Side-chain swaps in a minibinder against a Streptomyces ATPase domain

A tryptophan on the target's first helix was the most distinctive residue of the site, which spread from that helix across the edge and face of a β-sheet. The target was a histidine kinase/HSP90-like ATPase domain-containing protein from Streptomyces, and the binder was a 94-residue minibinder.

Target sequence: MSEARSWASDFLCGLSRMHPPASSDAHDDVLLVVSALSSNAFAFAPGPFTLTLGSTLSGRVHVALTDTNPTEPRPRPFDLNGCGGLGWHLINALAEQTIIGPEVDGKTVHTFLPW

Starting binder: SARREAARRRFEAELDAELRRLAREYPGLSDEDLRRIRNSARRSLRYELADAEDEDDDDDALLYFFVAVFFQPEGGTLIGLKIRLTLDRDDDDN

Predicted complex (target, then binder):
């Protein structure tokens, strides 16, 4: 279990007290995206990474991860065994919006999930 | 708007305090590491405030959480901070 997932769970528990999620799946969906982003950074970006979670009371959760690999992520549509690449499919399936921002020596993946 | 500007100022104060704590707790962190953490937190706030730009919300609290995780693969140590920001109407307004 990654520390990033544990920290995200704490954030979401606090958020739920202020702004309960619209569906029972929302909490777990955010955790899945956190895990997928972290796993991609660990597997493909050898430098440090930072993870941020945020929300306003407008009803979205913002999960962003900045790493040191400037190469944009690529889905693997023909990898049906679930090894590698599935993290991107999961992220795109769960996030209602994904934005990739260039950084000086890396990139940031921004995802926005319903809450 | 004045509420968004106040939120930014409070966020910056909280972020600065957390980064100073992190620098003391982990003296091996470079200035570049601290700048990366700071920039990630600021970037996330910028997206949140821009996304709420057209909201007409005069009394709701802006709840804003930041979780930053720093991974150092050479040492294998995860270093992080957590910033929690709740912006409510302040009765002590000066």
């Amino acid at each position: 279990m990654s520390e990033a997932r544990s920290w995200a769970s704490d954030f979401l528990c606090g958020l739920s007290r202020m702004h309960p999620p619209a569906s029972s799946d929302a909490h777990d969906d955010v955790l899945l995206v956190v895990s997928a982003l972290s796993s991609n950074a660990f597997a493909f970006a050898p430098g440090p990474f930072t993870l941020t979670l945020g929300s306003t009371l407008s009803g979205r959760v913002h999960v962003a991860l900045t790493d040191t690999n400037p190469t944009e992520p690529r889905p693997r549509p023909f990898d049906l065994n679930g090894c590698g690449g599935l993290g991107w499919h999961l992220i795109n399936a769960l996030a209602e919006q994904t934005i990739i921002g260039p950084e000086v020596d890396g990139k940031t993946v921004h995802t926005f999930l319903p809450w | 708007s004045a509420r968004r500007e106040a939120a930014r100022r409070r966020f910056e104060a909280e972020l600065d305090a957390e980064l100073r704590r992190l620098a003391r707790e982990y003296p091996g962190l470079s200035d570049e590491d601290l700048r990366r953490i700071r920039n990630s937190a600021r970037r996330s706030l910028r997206y949140e405030l821009a996304d709420a730009e057209d909201e007409d919300d005069d009394d709701d609290a802006l709840l804003y959480f930041f979780v930053a995780v720093f991974f150092q693969p050479e040492g294998g140590t995860l270093i992080g901070l957590k910033i929690r920001l709740t912006l409510d109407r302040d009765d002590d307004d000066n």

Every structure and binding change described here came from computation, and none was observed in an experiment.

At the start, the binder's second helix lay across the sheet. Its Arg43 formed a salt bridge with target Glu103, and its Tyr47 rested against target His62, His110 and Phe112. The binder's first strand paired with the sheet edge, backbone to backbone, through Phe66 and target Leu53. Each mutant carried swaps in the binder and was built on the running best, initially this starting design.

1. According to the prediction, the p.Arg36Met mutant bound about as well as the running best. In the second helix, Arg36 had touched target Pro48 and formed a salt bridge with target Asp105. Methionine kept only the proline contact. The pose shifted, adding a backbone hydrogen bond from binder Phe70 to target Phe49, which may have offset the loss. The swap was not kept.

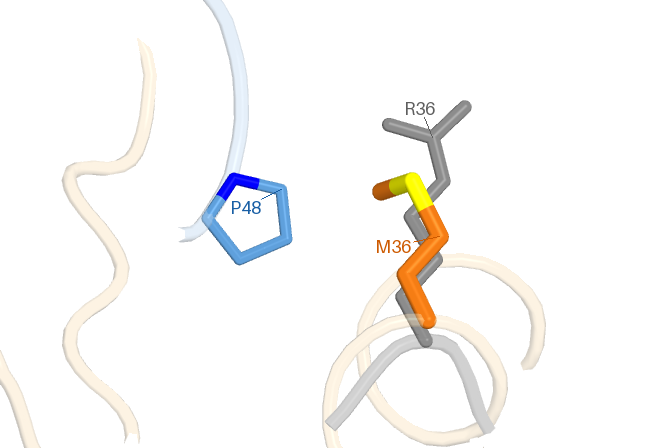
The p.Arg36Met swap beside target Pro48, with the old binder laid onto the new pose, the old side chain gray, the new one orange and the target blue. Only one of the repeated predictions is pictured each time, with dashes for its possible hydrogen bonds; the text follows the consensus of the predictions, so the two can differ.

2. Predicted affinity for the p.Ala41Ile/p.Ser44Thr/p.Tyr47Arg/p.Ala61Gly mutant went down. Three swaps lay in the second helix and the last in a loop. No reliable pose emerged, so the new contacts were unknown. Replacing the Tyr47 ring with a flexible, charged chain plausibly spoiled the fit against the target's histidines and Phe112, but that swap was not isolated.

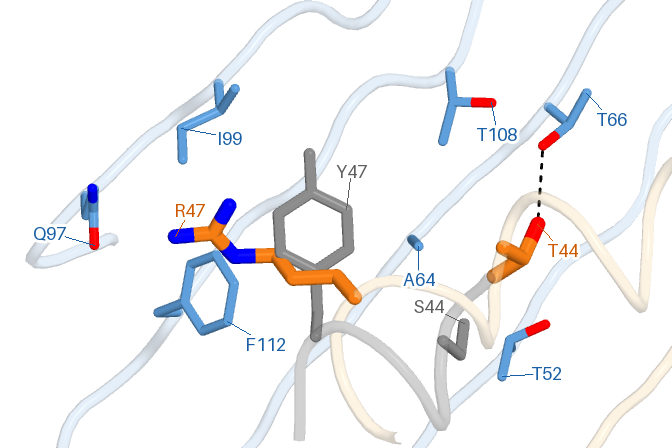
The p.Ser44Thr/p.Tyr47Arg swaps, with target residues including Thr52, Ile99 and Phe112.

3. When p.Ser44Thr/p.Gly80Pro was introduced, what we saw was steady predicted binding. Threonine preserved the hydroxyl at helix position 44 and its hydrogen bond to target Thr52. It also reached target His62, against which binder Glu48 stopped packing. In the second strand, Gly80 had grazed target Trp7, and proline only grazed target Glu3. Neither swap was carried forward.

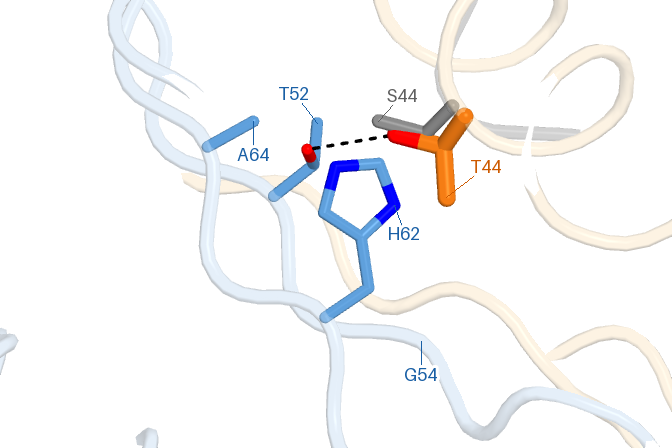
The p.Ser44Thr swap among target Thr52, Gly54, His62 and Ala64.

4. Introduced into this binder, p.Asp51Ala/p.Phe65Arg/p.Pro73Glu/p.Leu78Glu was a predicted setback for binding. The mutant could not be placed with confidence. Alanine could not form the salt bridge that loop residue Asp51 had made with target Arg60, and arginine put a charge where first-strand Phe65 had brushed target Phe11 and Leu53. Either might have hurt, as might the two new loop glutamates.

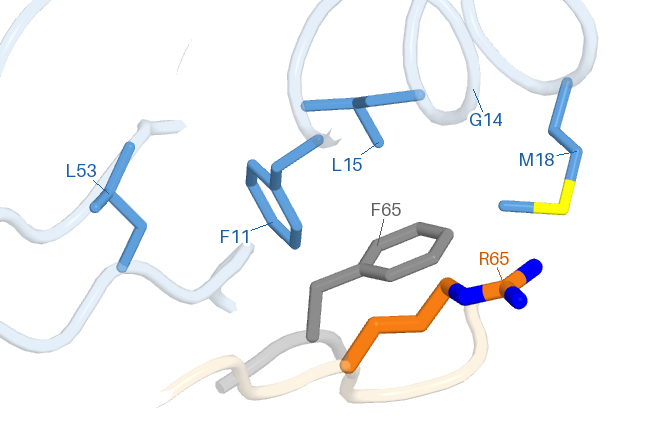
The p.Phe65Arg swap, with target Phe11, Leu15, Met18 and Leu53.

5. According to the prediction, the p.Phe65Trp/p.Val69Arg mutant bound worse than the running best. Both first-strand positions had made light contact with nonpolar target residues, Phe65 with Phe11 and Leu53, and Val69 with Trp7 and Leu51. Extra bulk or a poorly solvated charge could have disturbed this edge, although there was no trustworthy pose to check.

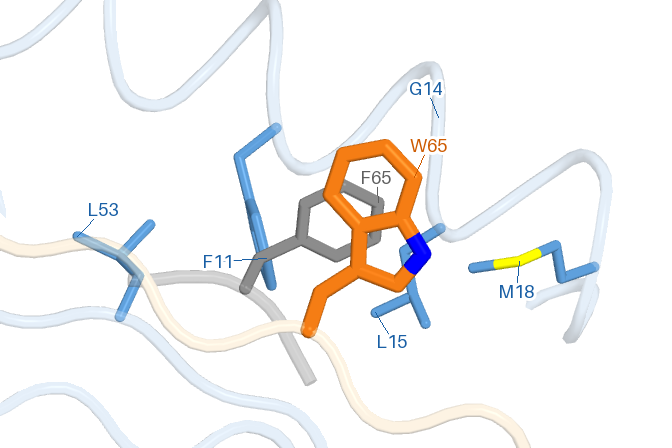
The p.Phe65Trp swap, with target Phe11, Gly14, Met18 and Leu53.

6. Predicted affinity for the p.Phe65Tyr/p.Lys82Arg mutant stayed about the same. Tyrosine, a close relative of the original ring, settled against target Gly54. In the second strand, Lys82 had formed a salt bridge with target Asp10, whereas arginine lay against target Trp7, a common partner for its flat charged group. The starting design remained the running best.

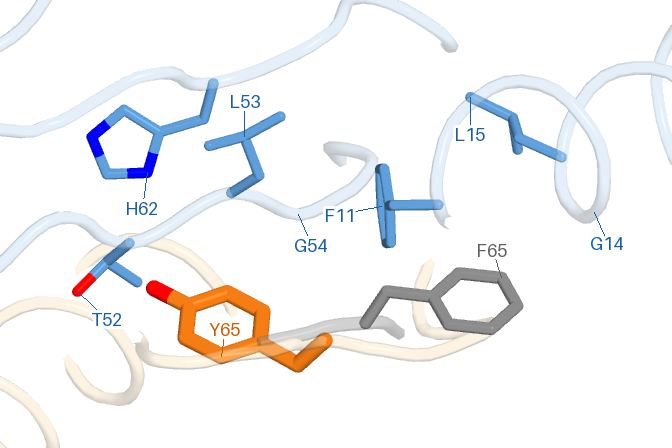
The p.Phe65Tyr swap near target Phe11, Leu53 and Gly54.

7. With p.Phe71Tyr/p.Pro73Met in place, we saw little change in modelled binding. Late in the first strand, tyrosine firmed up a faint contact with target Pro48, while loop position 73 found no lasting partner as either residue. Binder Asp51 lost its salt bridge to target Arg60, and the mutant was set aside.

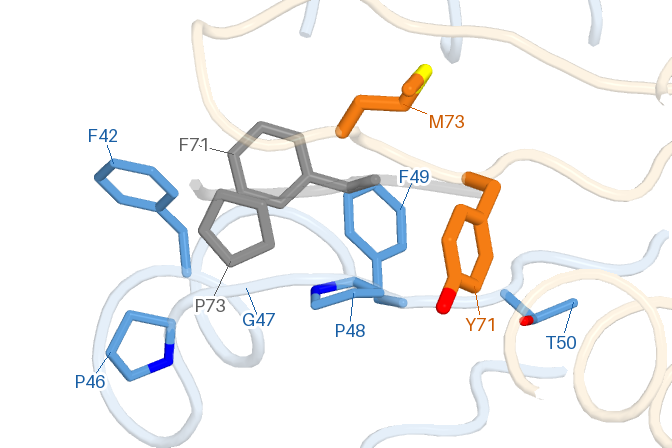
The p.Phe71Tyr/p.Pro73Met swaps, with target Phe42, Pro48 and Phe49.

8. In this binder, p.Ala41Thr/p.Arg43Glu/p.Tyr47Ser/p.Ala52Glu was a setback for computed binding. These swaps in and just after the second helix left no dependable pose. Arg43 had hydrogen-bonded to target Thr66 and Thr108 and paired with Glu103, which a glutamate would be expected to repel. Serine also removed the Tyr47 ring. Both were likely causes, but their effects could not be separated.

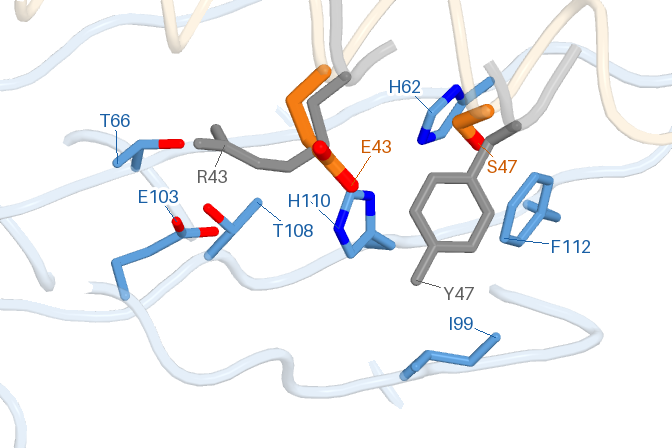
The p.Arg43Glu/p.Tyr47Ser swaps laid onto the earlier pose, with target His62, Glu103, His110 and Phe112.

9. The prediction had the p.Asp51Glu/p.Leu62Ile mutant binding much like the running best. Glutamate kept the charge of Asp51 yet lost the salt bridge to target Arg60, a reminder that reach matters as well as charge. Loop residue 62 still made only glancing contacts. A new backbone bond between binder Phe70 and target Phe49 may have compensated. Neither swap was retained.

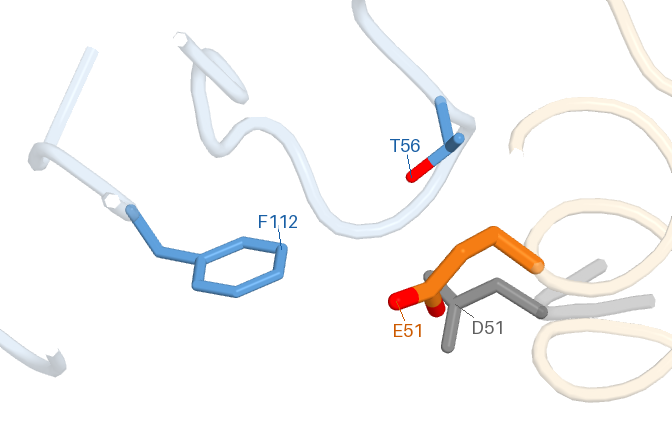
The p.Asp51Glu swap by target Thr56 and Phe112, with the old binder laid onto the new pose.

10. Predicted affinity for the p.Ala41Leu/p.Gly80Leu mutant fell. Ala41 in the second helix had just reached target Thr52, and Gly80 in the second strand had just reached target Trp7. Leucine may have been too large at one of these sites, but the pose was too uncertain for contacts to explain the result.

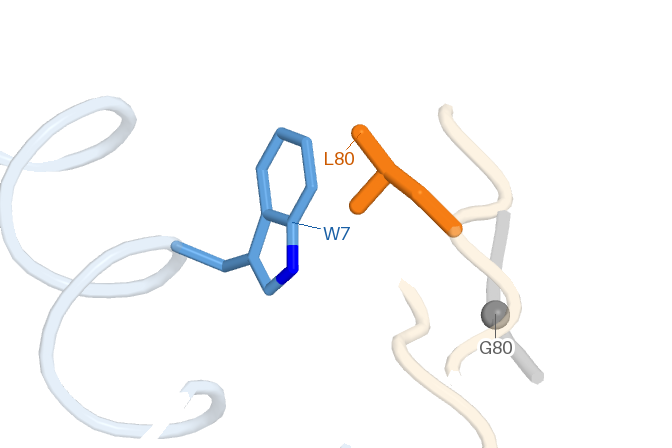
The p.Gly80Leu swap beside target Trp7.

11. When p.Arg35Lys/p.Phe70Tyr was introduced, what we saw was tighter predicted binding. Helix position 35 had no persistent target contact before or after. In the first strand, Tyr70 skimmed target Phe49 as phenylalanine had, and now Thr50 too, while binder Leu78 came to rest on target Trp7. These small changes did not clearly explain the gain. This mutant became the running best.

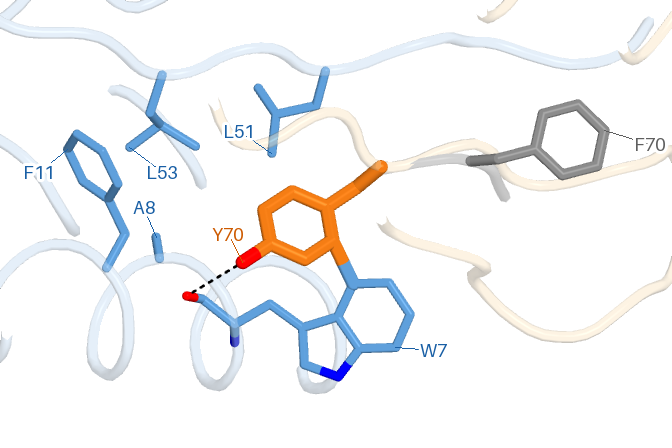
The p.Phe70Tyr swap with target Trp7, Phe11 and Leu51, the old binder laid onto the new pose.

12. Introduced into the new running best, p.Leu63Arg was neutral for predicted binding. At the start of the first strand, Leu63 had made only slight contact with target Leu57, and arginine held no steady contact, so its charge probably stayed in solvent. Binder Tyr70 and Glu74 gained contacts with target Ala4 and Gly47, respectively, while binder Leu78 left target Trp7. The swap was dropped.

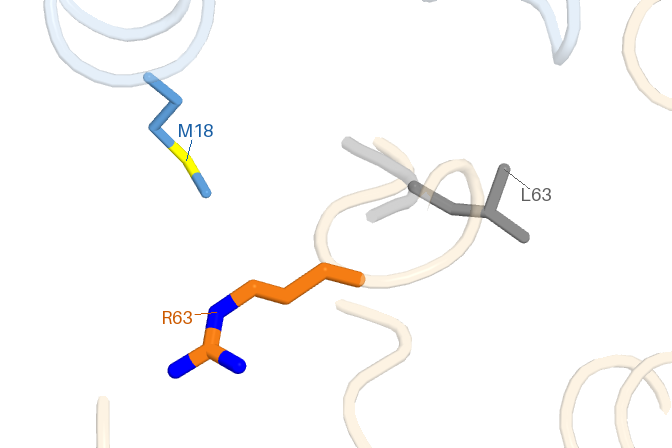
The p.Leu63Arg swap and target Met18, with the old binder laid onto the new pose.

13. According to the prediction, the p.Glu48Ala mutant bound better than the running best. Late in the second helix, Glu48 had lain along target Gly54, Ser55 and Thr56 and hydrogen-bonded to His62. Of these, alanine kept only Thr56, but binder residues 48 and 51 both gained backbone hydrogen bonds to target Leu57. Trimming the side chain apparently let the main chains meet, which outweighed the lost contacts. Binder Lys82 also replaced Leu78 against target Trp7. The swap was carried forward.

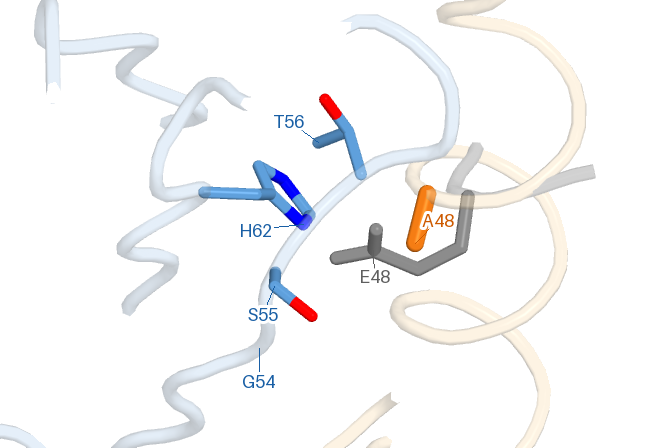
The p.Glu48Ala swap among target Gly54, Ser55, Thr56 and His62.

14. Predicted affinity for the p.Arg36Lys/p.Glu55Ser/p.Leu62Val/p.Tyr70Leu mutant went up. Tyr70 had by now been leaning on target Pro48. In a shifted pose, leucine nestled among target Ala4, Trp7 and Leu51, a nonpolar patch suited to its branched chain, and bonded to the Leu51 backbone. Binder Tyr64 also engaged target Met18 and His19. Lys36 lacked the salt bridge to target Asp105, Val62 gave up target Leu57, and loop position 55 still had no steady partner. Leu70 was a plausible contributor, though never tested alone. All four swaps entered the running best.

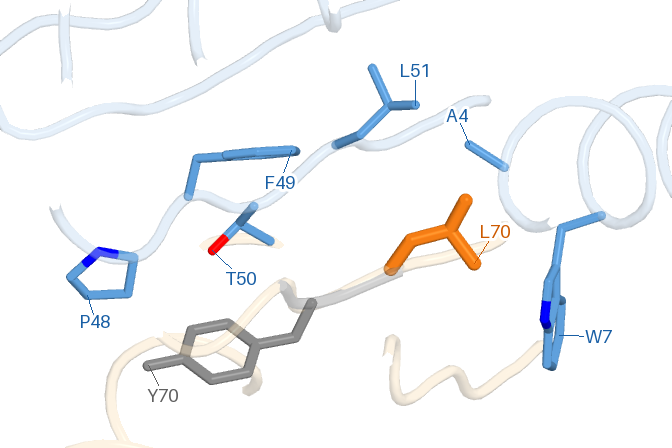
The p.Tyr70Leu swap, with target Ala4, Trp7, Pro48 and Leu51.

15. When p.Ala48Asn/p.Val67Met/p.Glu74Ser/p.Gly80Ile was introduced, we saw far looser predicted binding. Yet Asn48 kept the backbone bond to target Leu57 and added hydrogen bonds to target Ser55 and His62, first-strand Met67 paired with target Leu53, and Ile80 met target Trp7. Against that, Ser74 lost target Gly47, binder Tyr64 lost its bond to target His19, and binder Phe66 lost target Gly14 and its backbone bond to Ser55. The larger side chains may have won local contacts at the expense of the strand's overall fit, but no single swap could be blamed.

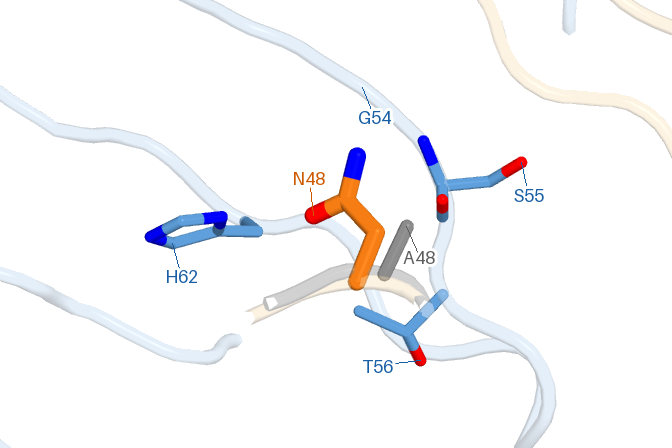
The p.Ala48Asn swap among target Gly54, Ser55, Thr56 and His62.

16. Introduced into the running best, p.Arg24Lys/p.Leu70Phe/p.Phe71Tyr/p.Gln72Phe was a neutral change for computed binding. Phe70 covered the same patch as leucine, plus target Glu3 and Phe49, and its backbone bond moved to Phe49. Phe72 lost the hold that glutamine had on target Phe42 and Phe49. Tyr71 stayed on target Pro48, and first-helix position 24 remained out of steady contact. The pose shifted, with gains and losses that seemed to cancel, and the swaps were not kept.

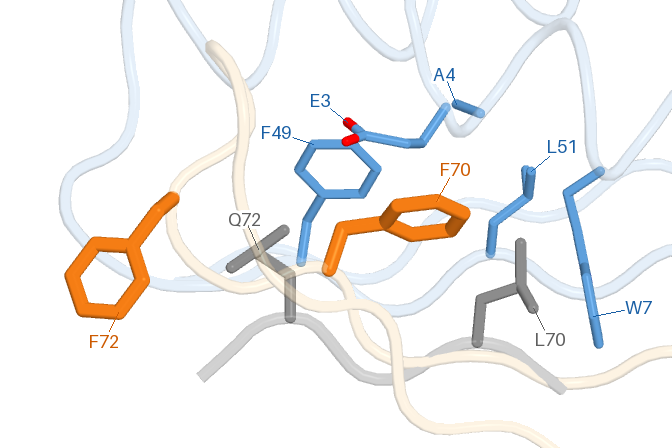
The p.Leu70Phe/p.Gln72Phe swaps with target Ala4, Trp7, Phe49 and Leu51, the old binder laid onto the new pose.

The best design overall was mutant 14, predicted to bind far better than the start. Relative to the starting binder, it carried p.Arg35Lys/p.Arg36Lys/p.Glu48Ala/p.Glu55Ser/p.Leu62Val/p.Phe70Leu.

Final binder: SARREAARRRFEAELDAELRRLAREYPGLSDEDLKKIRNSARRSLRYALADAEDSDDDDDAVLYFFVAVLFQPEGGTLIGLKIRLTLDRDDDDN

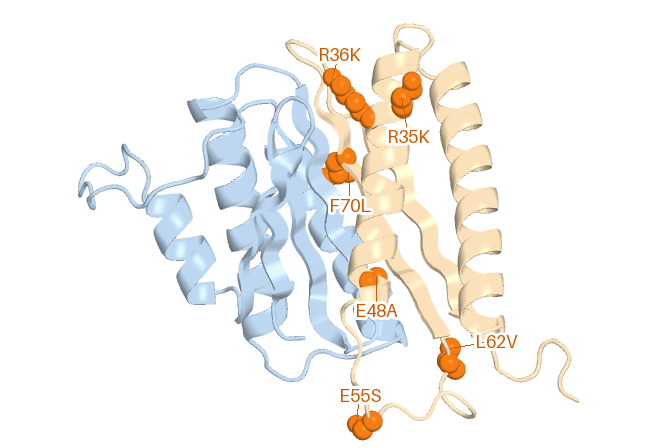
The whole final complex, with the target pale blue, the binder pale orange and side chains that differ from the start as orange spheres.

The predictions favored a binder strand paired along the target's sheet edge, with binder residues 66, 68, 70 and 72 bonded to the backbones of target Ser55, Leu53, Leu51 and Phe49. Nonpolar side chains covered the neighboring helix: binder Phe66 lay against target Phe11, Leu15 and Met18, and leucine or phenylalanine at 70 lay against target Trp7. From the second strand, Lys82 and Arg84 supplied positive charge for target Asp10.

On the sheet face, the predictions favored keeping binder Arg43 opposite target Glu103 and an aromatic ring at 47 against target His62, His110 and Phe112. A small residue at binder position 48 had the cleanest support, since alanine there was the only gain traced to one swap. Binder Asp51 tied the following loop to target Thr56 through Ser58 and to Arg60, while the salt bridge to target Asp105 appeared dispensable.

The changes to avoid were inferred from combined swaps and so were less certain: reversing the charge at binder position 43, removing the ring at 47, placing arginine at 65 or 69, and adding bulk at 41, 48 or 80, although proline at 80 was tolerated. Overall, the predictions favored close backbone pairing over extra side-chain contacts.